Design review of a minibinder against osmotically inducible protein C

The starting design is a 78-residue minibinder that lies against bacterial osmotically inducible protein C mainly through its second helix, with its third helix and C-terminal loop alongside. All structures and outcomes here are computed rather than measured, so read each binding effect as a prediction.

Target sequence: MLEYGVNAERLDAHGSLASCKEAELLLDTDVDGRMDAFNPAELLLAALAGCMIKGIERVTPMLHFKLRGVEITLRGVRQDSPPKMASVEYTLTVDTDENDRRLELLHQNVMKYGTVYNTLAAGTTITGTIRRAAGKKS

Starting binder: RRKLTRRERRAQRRRARRMKKKVEKLIRKLFKEGELTKTQRDFFFDVVEIGEENEEDETGFDTLRDTILNVDGENLFV

This is the structural model for those sequences.
Amino acid sequence: MLEYGVNAERLDAHGSLASCKEAELLLDTDVDGRMDAFNPAELLLAALAGCMIKGIERVTPMLHFKLRGVEITLRGVRQDSPPKMASVEYTLTVDTDENDRRLELLHQNVMKYGTVYNTLAAGTTITGTIRRAAGKKS
Amino acid sequence: RRKLTRRERRAQRRRARRMKKKVEKLIRKLFKEGELTKTQRDFFFDVVEIGEENEEDETGFDTLRDTILNVDGENLFV
């Protein structure tokens, strides 16, 4: 069973520092918010984004799935009572010549085996699509 | 790379199917031997399905077989 750990320490009234391994991350813990750091809700979305992109990176080399790029856009909607992320909607855009069926199966795999995805899905409605990057020079 | 004939494409598909079966057998063997967890077994079978949707090239299944033989299962789903 794998275990993970993170340390976080308040820097001042406007920010906190999270650390893990050799990495650091500035947290927006300012009650009024700040523009130069992720707040906790944004960080939750970033974690889901990382989970899904990593799922794509996990699978595609195993199959010679030709992958030129991946982008994801996520939008979360918070509810007041109780306070939580009620829903997340995402769009995965993959730059590839692989057919649509392979792309859909990849999407299903990323959701099924995503640790962060499955953790959030228990309490948050997650919906989304995967699509091929459009002709970029149109 | 020149376009394959019908005969060449059929031969390629036959080779890909044979390699797919070898990979499936490997997955089952490693699971029975305790080298794969149930989730890892299911994951690799699902990856095989993604590979099956493109039967034109057997080298994809060769790559998957090599990956399965060399995977560090502890970090697979993080």
């Amino acid at each position: 069973m794998l275990e993970y750990g993170v340390n976080a320490e308040r820097l001042d009234a406007h920010g906190s520092l999270a650390s893990c391994k050799e990495a650091e991350l500035l947290l927006d813990t300012d009650v009024d918010g700040r523009m130069d750091a992720f707040n906790p809700a944004e960080l939750l979305l970033a974690a889901l984004a990382g989970c899904m992109i990593k799922g794509i990176e996990r699978v595609t080399p195993m199959l010679h799935f030709k992958l030129r790029g991946v982008e994801i856009t996520l939008r979360g909607v918070r509810q007041d009572s109780p306070p939580k992320m009620a829903s997340v909607e995402y769009t995965l855009t993959v730059d590839t010549d692989e057919n649509d069926r392979r792309l859909e199966l990849l999407h299903q795999n990323v959701m099924k085996y995503g640790t962060v995805y499955n953790t959030l899905a228990a309490g948050t409605t997650i919906t989304g699509t995967i699509r091929r990057a459009a002709g970029k020079k149109s | 790379r020149r376009k394959l004939t019908r005969r060449e494409r059929r031969a390629q598909r036959r080779r890909a199917r044979r390699m797919k079966k070898k990979v499936e057998k490997l997955i089952r063997k490693l699971f029975k031997e305790g080298e794969l967890t149930k989730t890892q077994r299911d994951f690799f079978f699902d990856v095989v399905e993604i590979g099956e949707e493109n039967e034109e090239d057997e080298t994809g299944f060769d790559t998957l077989r090599d990956t399965i033989l060399n995977v560090d299962g502890e970090n697979l789903f993080v």

On binder helix 2, Phe43, Val47 and Ile50 cover a hydrophobic patch formed by target Val59, Met62, Leu63 and Leu105. Binder Asp46 pairs with target Lys112 and Tyr113, and the helix ends beside target Arg101 and Arg102. Helix 3 meets target Met62 and His64, while the tail reaches target Arg58.

1. G60L on the binder: predicted binding about level with the starting design. Gly60, on helix 3, only grazes target Met62, Leu63 and His64. Leucine settles against Leu63, but binder Thr63 loses its packing on target Met62, so gains and losses may cancel. Glycine stays.

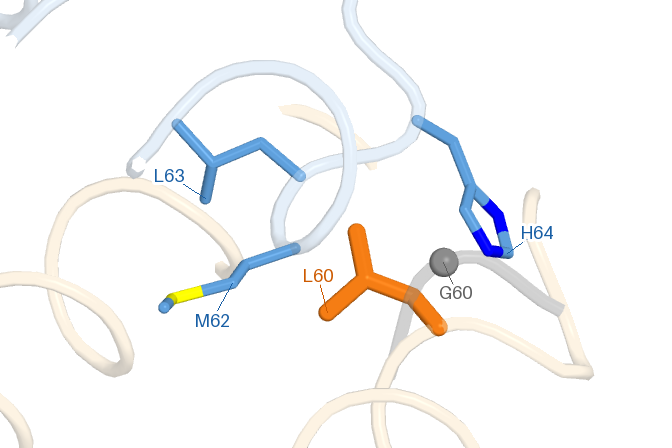
G60L beside target Met62, Leu63 and His64, with the old side chain gray, the new one orange and target residues blue. Only one of the repeated predictions is pictured each time, with dashes for its possible hydrogen bonds; some don't hold up in repeat predictions, and the text doesn't count them.

2. The E53A form of the binder is predicted to grip the target more tightly. Glu53, at the end of helix 2, lies against target Arg101, Arg102 and Leu105 without forming a salt bridge. Alanine still touches both arginines and adds a backbone hydrogen bond to target Asn99, while binder Asp57 gains a salt bridge to target Arg102. A short side chain probably lets the helix end seat better. This becomes the parent sequence.

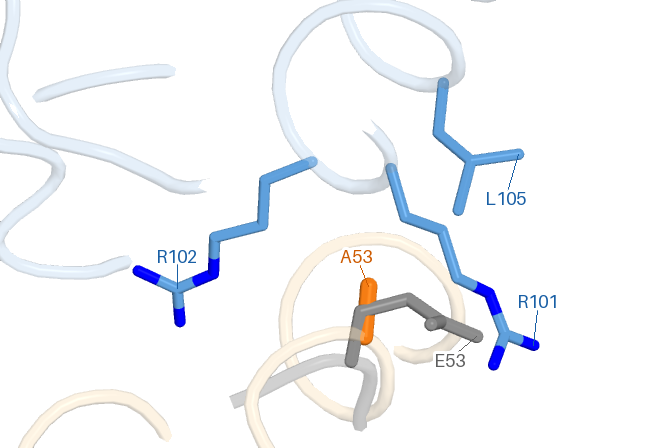
E53A with target Arg101, Arg102 and Leu105.

3. In comparison to the parent sequence, the binder carrying D46I shows a large loss of predicted affinity. Asp46 makes a salt bridge to target Lys112 and a hydrogen bond to target Tyr113, and an isoleucine side chain can form neither. That is the likely cause, although the variant cannot be placed reliably on the target. Aspartate stays.

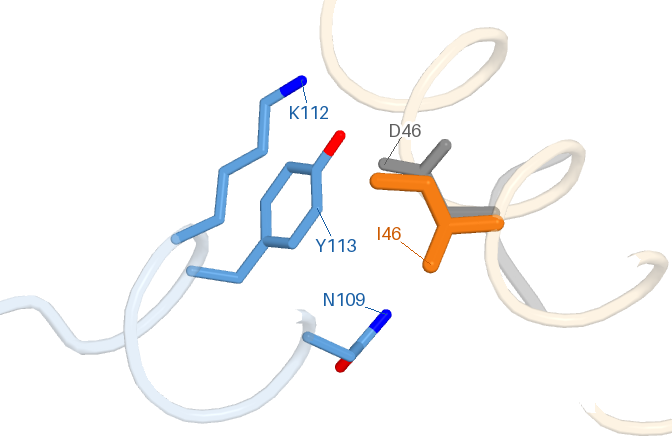
D46I with target Asn109, Lys112 and Tyr113.

4. If V47L/G60Q is made, binding is expected to be much better. On helix 2, Leu47 keeps valine's contacts with target Met62 and Leu63 and also reaches Val59. Gln60 rests on target Leu63 and His64 and hydrogen-bonds to Arg102, where glycine offered almost nothing. Fuller packing and the new polar link could both help, and this round cannot separate them. Both substitutions are carried forward.

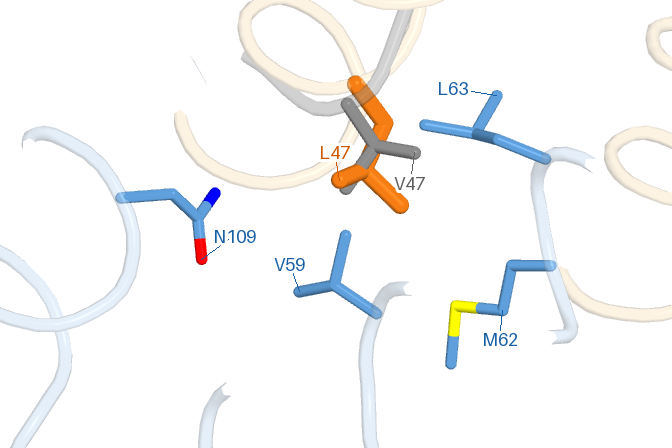
V47L with target Val59, Met62, Leu63 and Asn109.

5. N75D on the binder: modelled binding essentially flat against the parent sequence. Asn75, in the C-terminal loop, just brushes target Leu2, and aspartate finds no lasting partner. The added charge seems to matter little at this edge, and it is not kept.

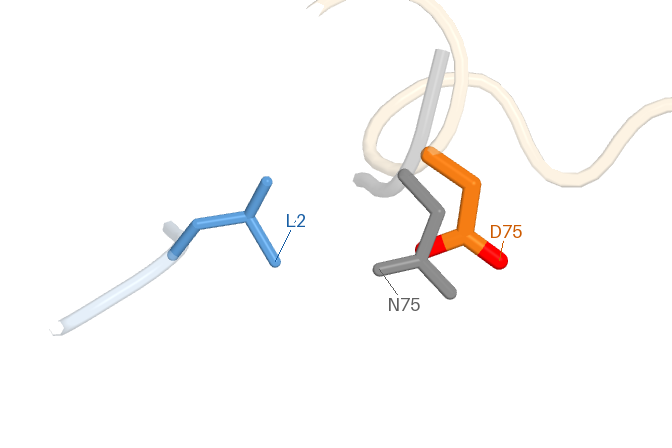
N75D with target Leu2.

6. The Q60H form is predicted to hold the target far less tightly. Histidine still lies against target Leu63 and His64, but the hydrogen bond to Arg102 disappears, as does the packing of binder Asp57 on target His64. The rigid ring probably cannot place an acceptor where the flexible glutamine does. Gln60 stays.

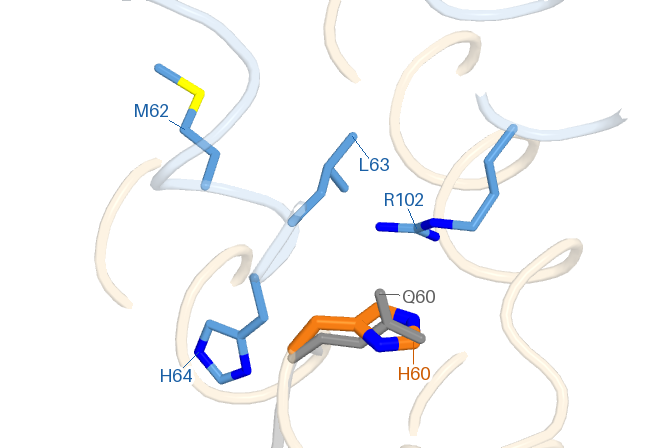
Q60H with target Met62, Leu63, His64 and Arg102.

7. Compared with the parent sequence, the binder carrying D46V/I50F shows a large drop in computed affinity. Phe50 keeps isoleucine's contacts and adds target Phe65 and Leu106. Val46, however, gives up the bonds to target Lys112 and Tyr113, and binder Asp42 loses its backbone hydrogen bond to that tyrosine. Round 3 makes position 46 the likelier cause, but the effect of phenylalanine alone is unknown. Neither is kept.

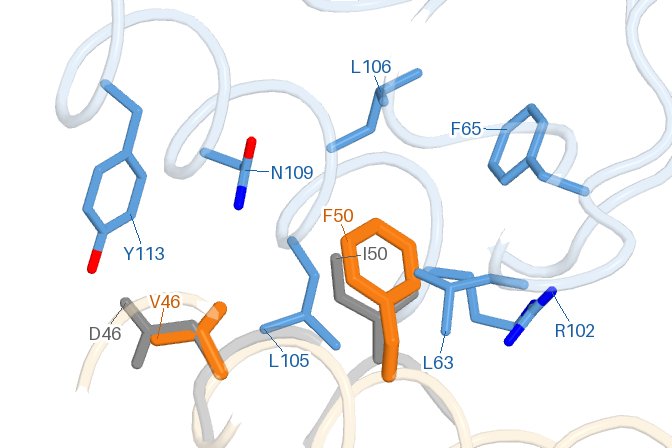
D46V/I50F with target Leu63, Phe65, Arg102, Leu105, Leu106, Asn109 and Tyr113.

8. If T67V is made, binding is expected to be comparable. Threonine and valine have similar shapes, and both lean on target Met62 from helix 3, suggesting that the hydroxyl contributes little. The parent sequence is unchanged.

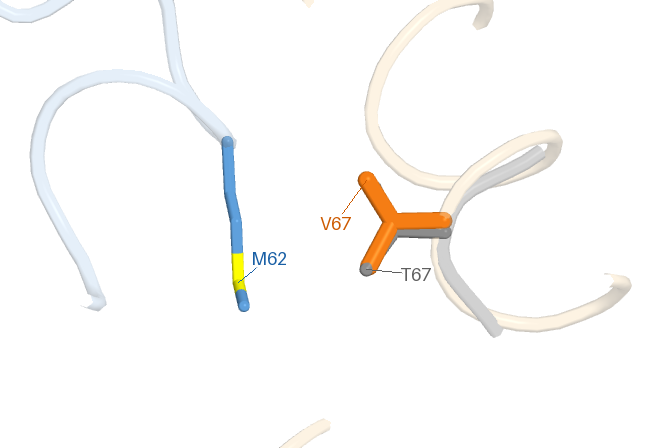
T67V with target Met62.

9. G51I on the binder: predicted binding sharply down from the parent sequence. Gly51, on helix 2, sits at the fringe of target Leu63 and Arg102. Isoleucine gains contact with Leu63, while binder Asp57 stops packing against target His64. These changes hardly explain so large a loss, though a branched side chain may crowd its neighbours. Glycine stays.

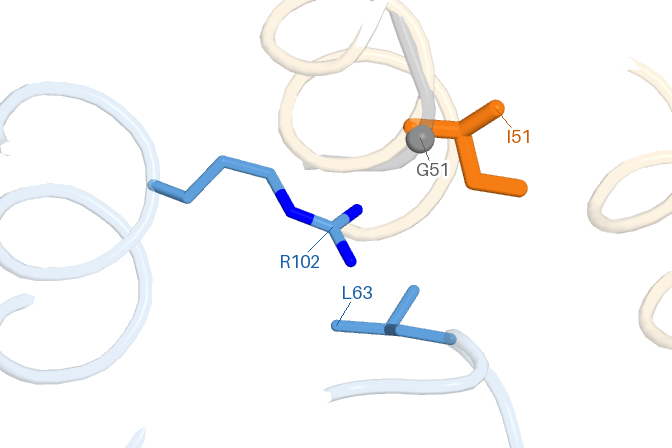
G51I with target Leu63 and Arg102.

10. The G73L form is predicted to grip the target more tightly. Neither residue at this loop position makes sustained contact with the target, and binder Phe77 loses a backbone hydrogen bond to target Thr115. The contacts do not explain the gain, which might come from altered loop shape. Leu73 joins the parent sequence.

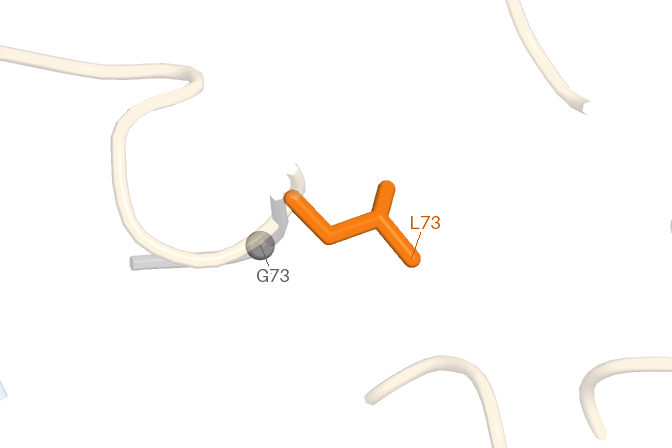
G73L, with no target residue near enough to draw.

11. Relative to the parent sequence, the binder carrying L76D shows a loss of predicted affinity. Leu76, in the tail, makes a backbone hydrogen bond to target Arg58. Despite its opposite charge, aspartate scarcely reaches that arginine, and binder Val78 lets go of target Leu2 and Lys54. Leucine may help position the tail, and it stays.

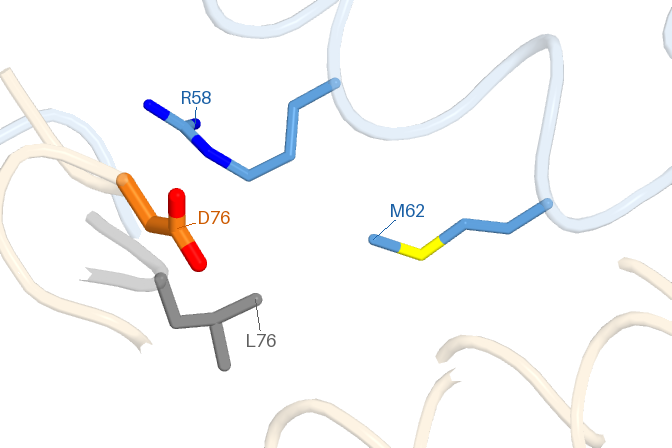
L76D with target Arg58 and Met62.

12. If D57K is made, binding is expected to be much the same. Asp57, in the loop before helix 3, touches and hydrogen-bonds to target His64. Lysine bonds to that residue's backbone and forms a salt bridge with target Glu98, but also brings positive charge near target Arg102. Attraction and repulsion plausibly offset each other. Asp57 stays.

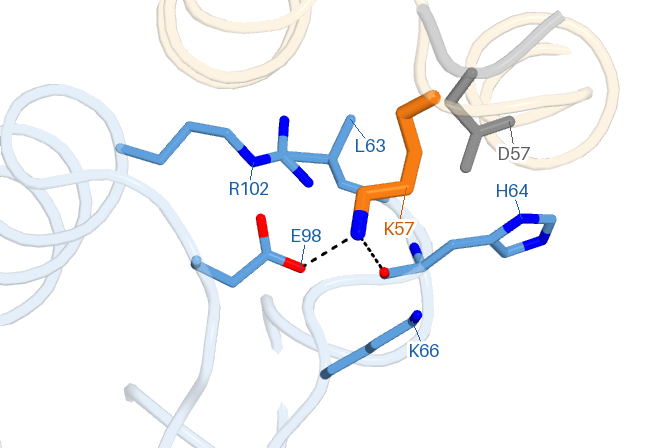
D57K with target Leu63, His64, Lys66, Glu98 and Arg102.

13. E49S/I50M on the binder: computed binding about even with the parent sequence. On helix 2, Ser49 forfeits glutamate's salt bridge to target Arg101. Met50 remains on target Leu63 and Leu105 and trades packing on Arg102 for Val59 and Leu106. Each change may be neutral, or one may compensate for the other. Neither is carried forward.

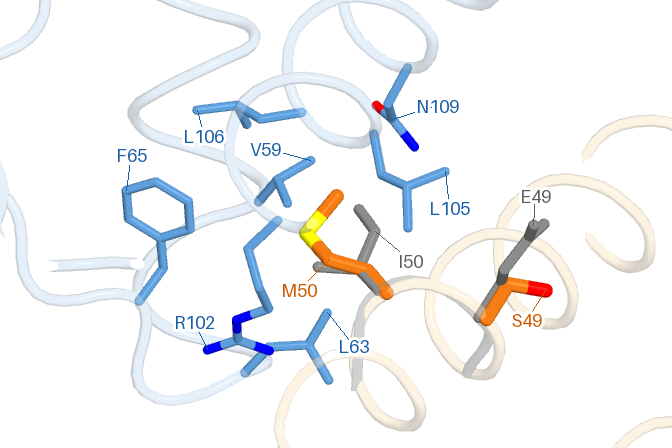
E49S/I50M with target Val59, Leu63, Phe65, Arg102, Leu105, Leu106 and Asn109.

14. The D46Y form is predicted to grip the target less tightly. Tyrosine lies along target Leu105, Gln108 and Asn109, hydrogen-bonding to Gln108 and the Leu105 backbone. These contacts apparently fall short of replacing aspartate's bonds to target Lys112 and Tyr113, though they may explain why the loss is milder than with isoleucine. Asp46 stays.

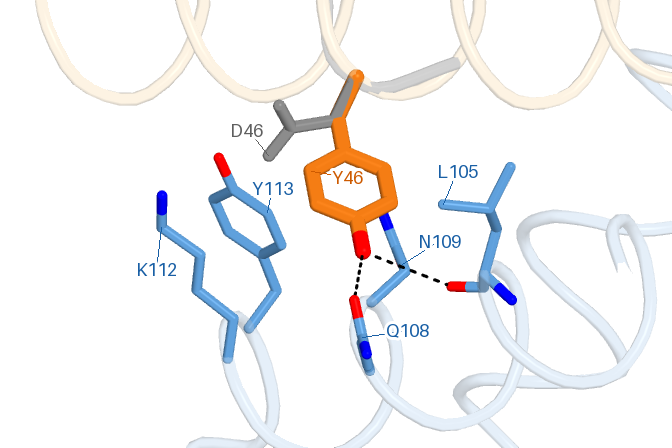
D46Y with target Leu105, Gln108, Asn109, Lys112 and Tyr113.

15. Against the parent sequence, the binder carrying F43M/L64E shows a large loss of modelled affinity. Phe43 nests among target Arg58, Val59, Met62, Asn109 and Tyr113, whereas binder Leu64, on helix 3, only skims the target. The variant has no dependable bound arrangement to inspect. Removing the aromatic ring, putting a charge near hydrophobic residues, or both could be responsible. Both substitutions are dropped.

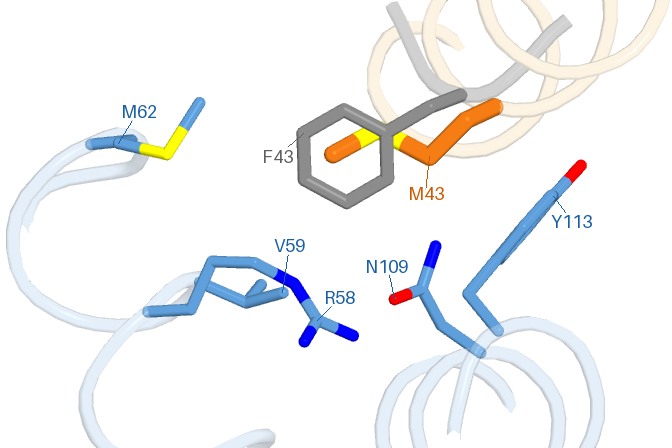
F43M with target Arg58, Val59, Met62, Asn109 and Tyr113.

16. If A53R is made, binding is expected to be poorer. Arginine preserves alanine's contacts with target Asn99, Arg101 and Arg102 but puts positive charge next to Arg101. Repulsion probably contributes, and since glutamate also trails alanine, size may matter too. Ala53 stays.

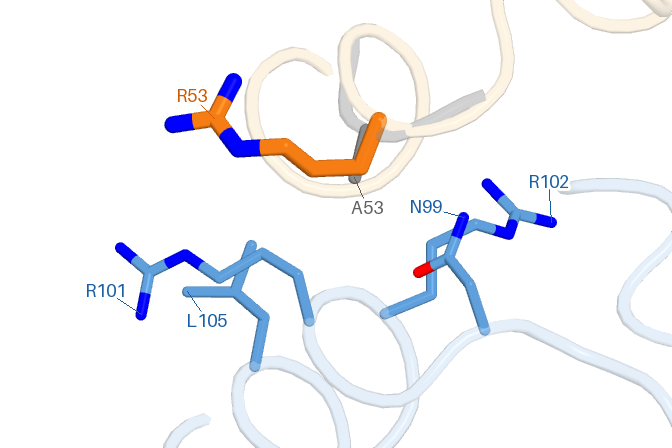
A53R with target Asn99, Arg101, Arg102 and Leu105.

17. I50G on the binder: predicted binding far below the parent sequence. Glycine retains the backbone hydrogen bond to target Arg102 but loses isoleucine's packing against Leu63, Arg102 and Leu105. Binder Gln60 also loses its hydrogen bond to that arginine. The substitution probably leaves a gap over the hydrophobic patch and may loosen helix 2. Ile50 stays.

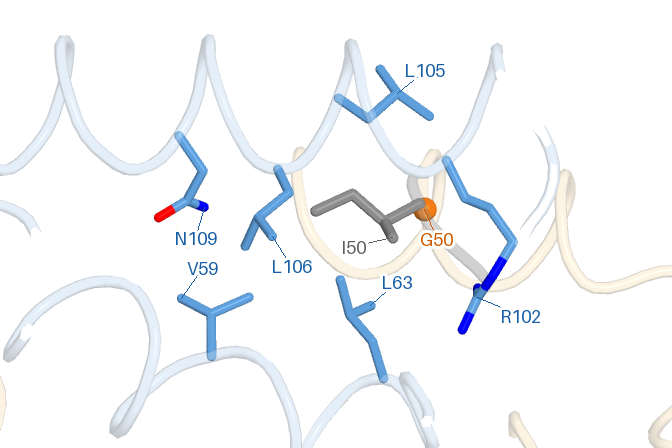
I50G with target Val59, Leu63, Arg102, Leu105, Leu106 and Asn109.

The best design overall carries V47L/E53A/G60Q/G73L. It is predicted to bind far better than the starting design, and its interface is modelled with confidence.

Final binder: RRKLTRRERRAQRRRARRMKKKVEKLIRKLFKEGELTKTQRDFFFDLVEIGEANEEDETQFDTLRDTILNVDLENLFV

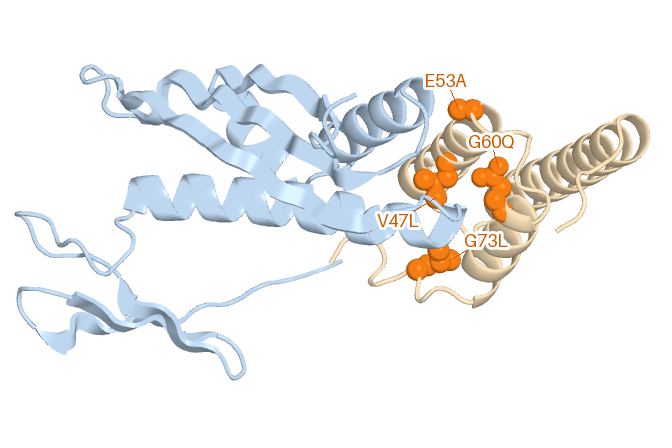
The final complex, with the target pale blue, the binder pale orange and the side chains changed from the start as orange spheres.

For this target, the predictions favor a helix with a hydrophobic face over target Val59, Met62, Leu63 and Leu105. Binder Phe43, Leu47 and Ile50 supply it with an aromatic ring and two sizeable aliphatic chains, although only position 50 is tested on its own. Specific polar links flank that face: binder Asp46 to target Lys112 and Tyr113, and binder Gln60 to target Arg102. The predictions also favor small residues at binder positions 51 and 53 and leucines at 73 and 76, the leucines perhaps acting through loop shape. They argue against replacing Asp46 with a hydrophobic or aromatic residue, stripping the side chain from position 50, or placing isoleucine at 51, a long charged residue at 53, histidine at 60 or aspartate at 76.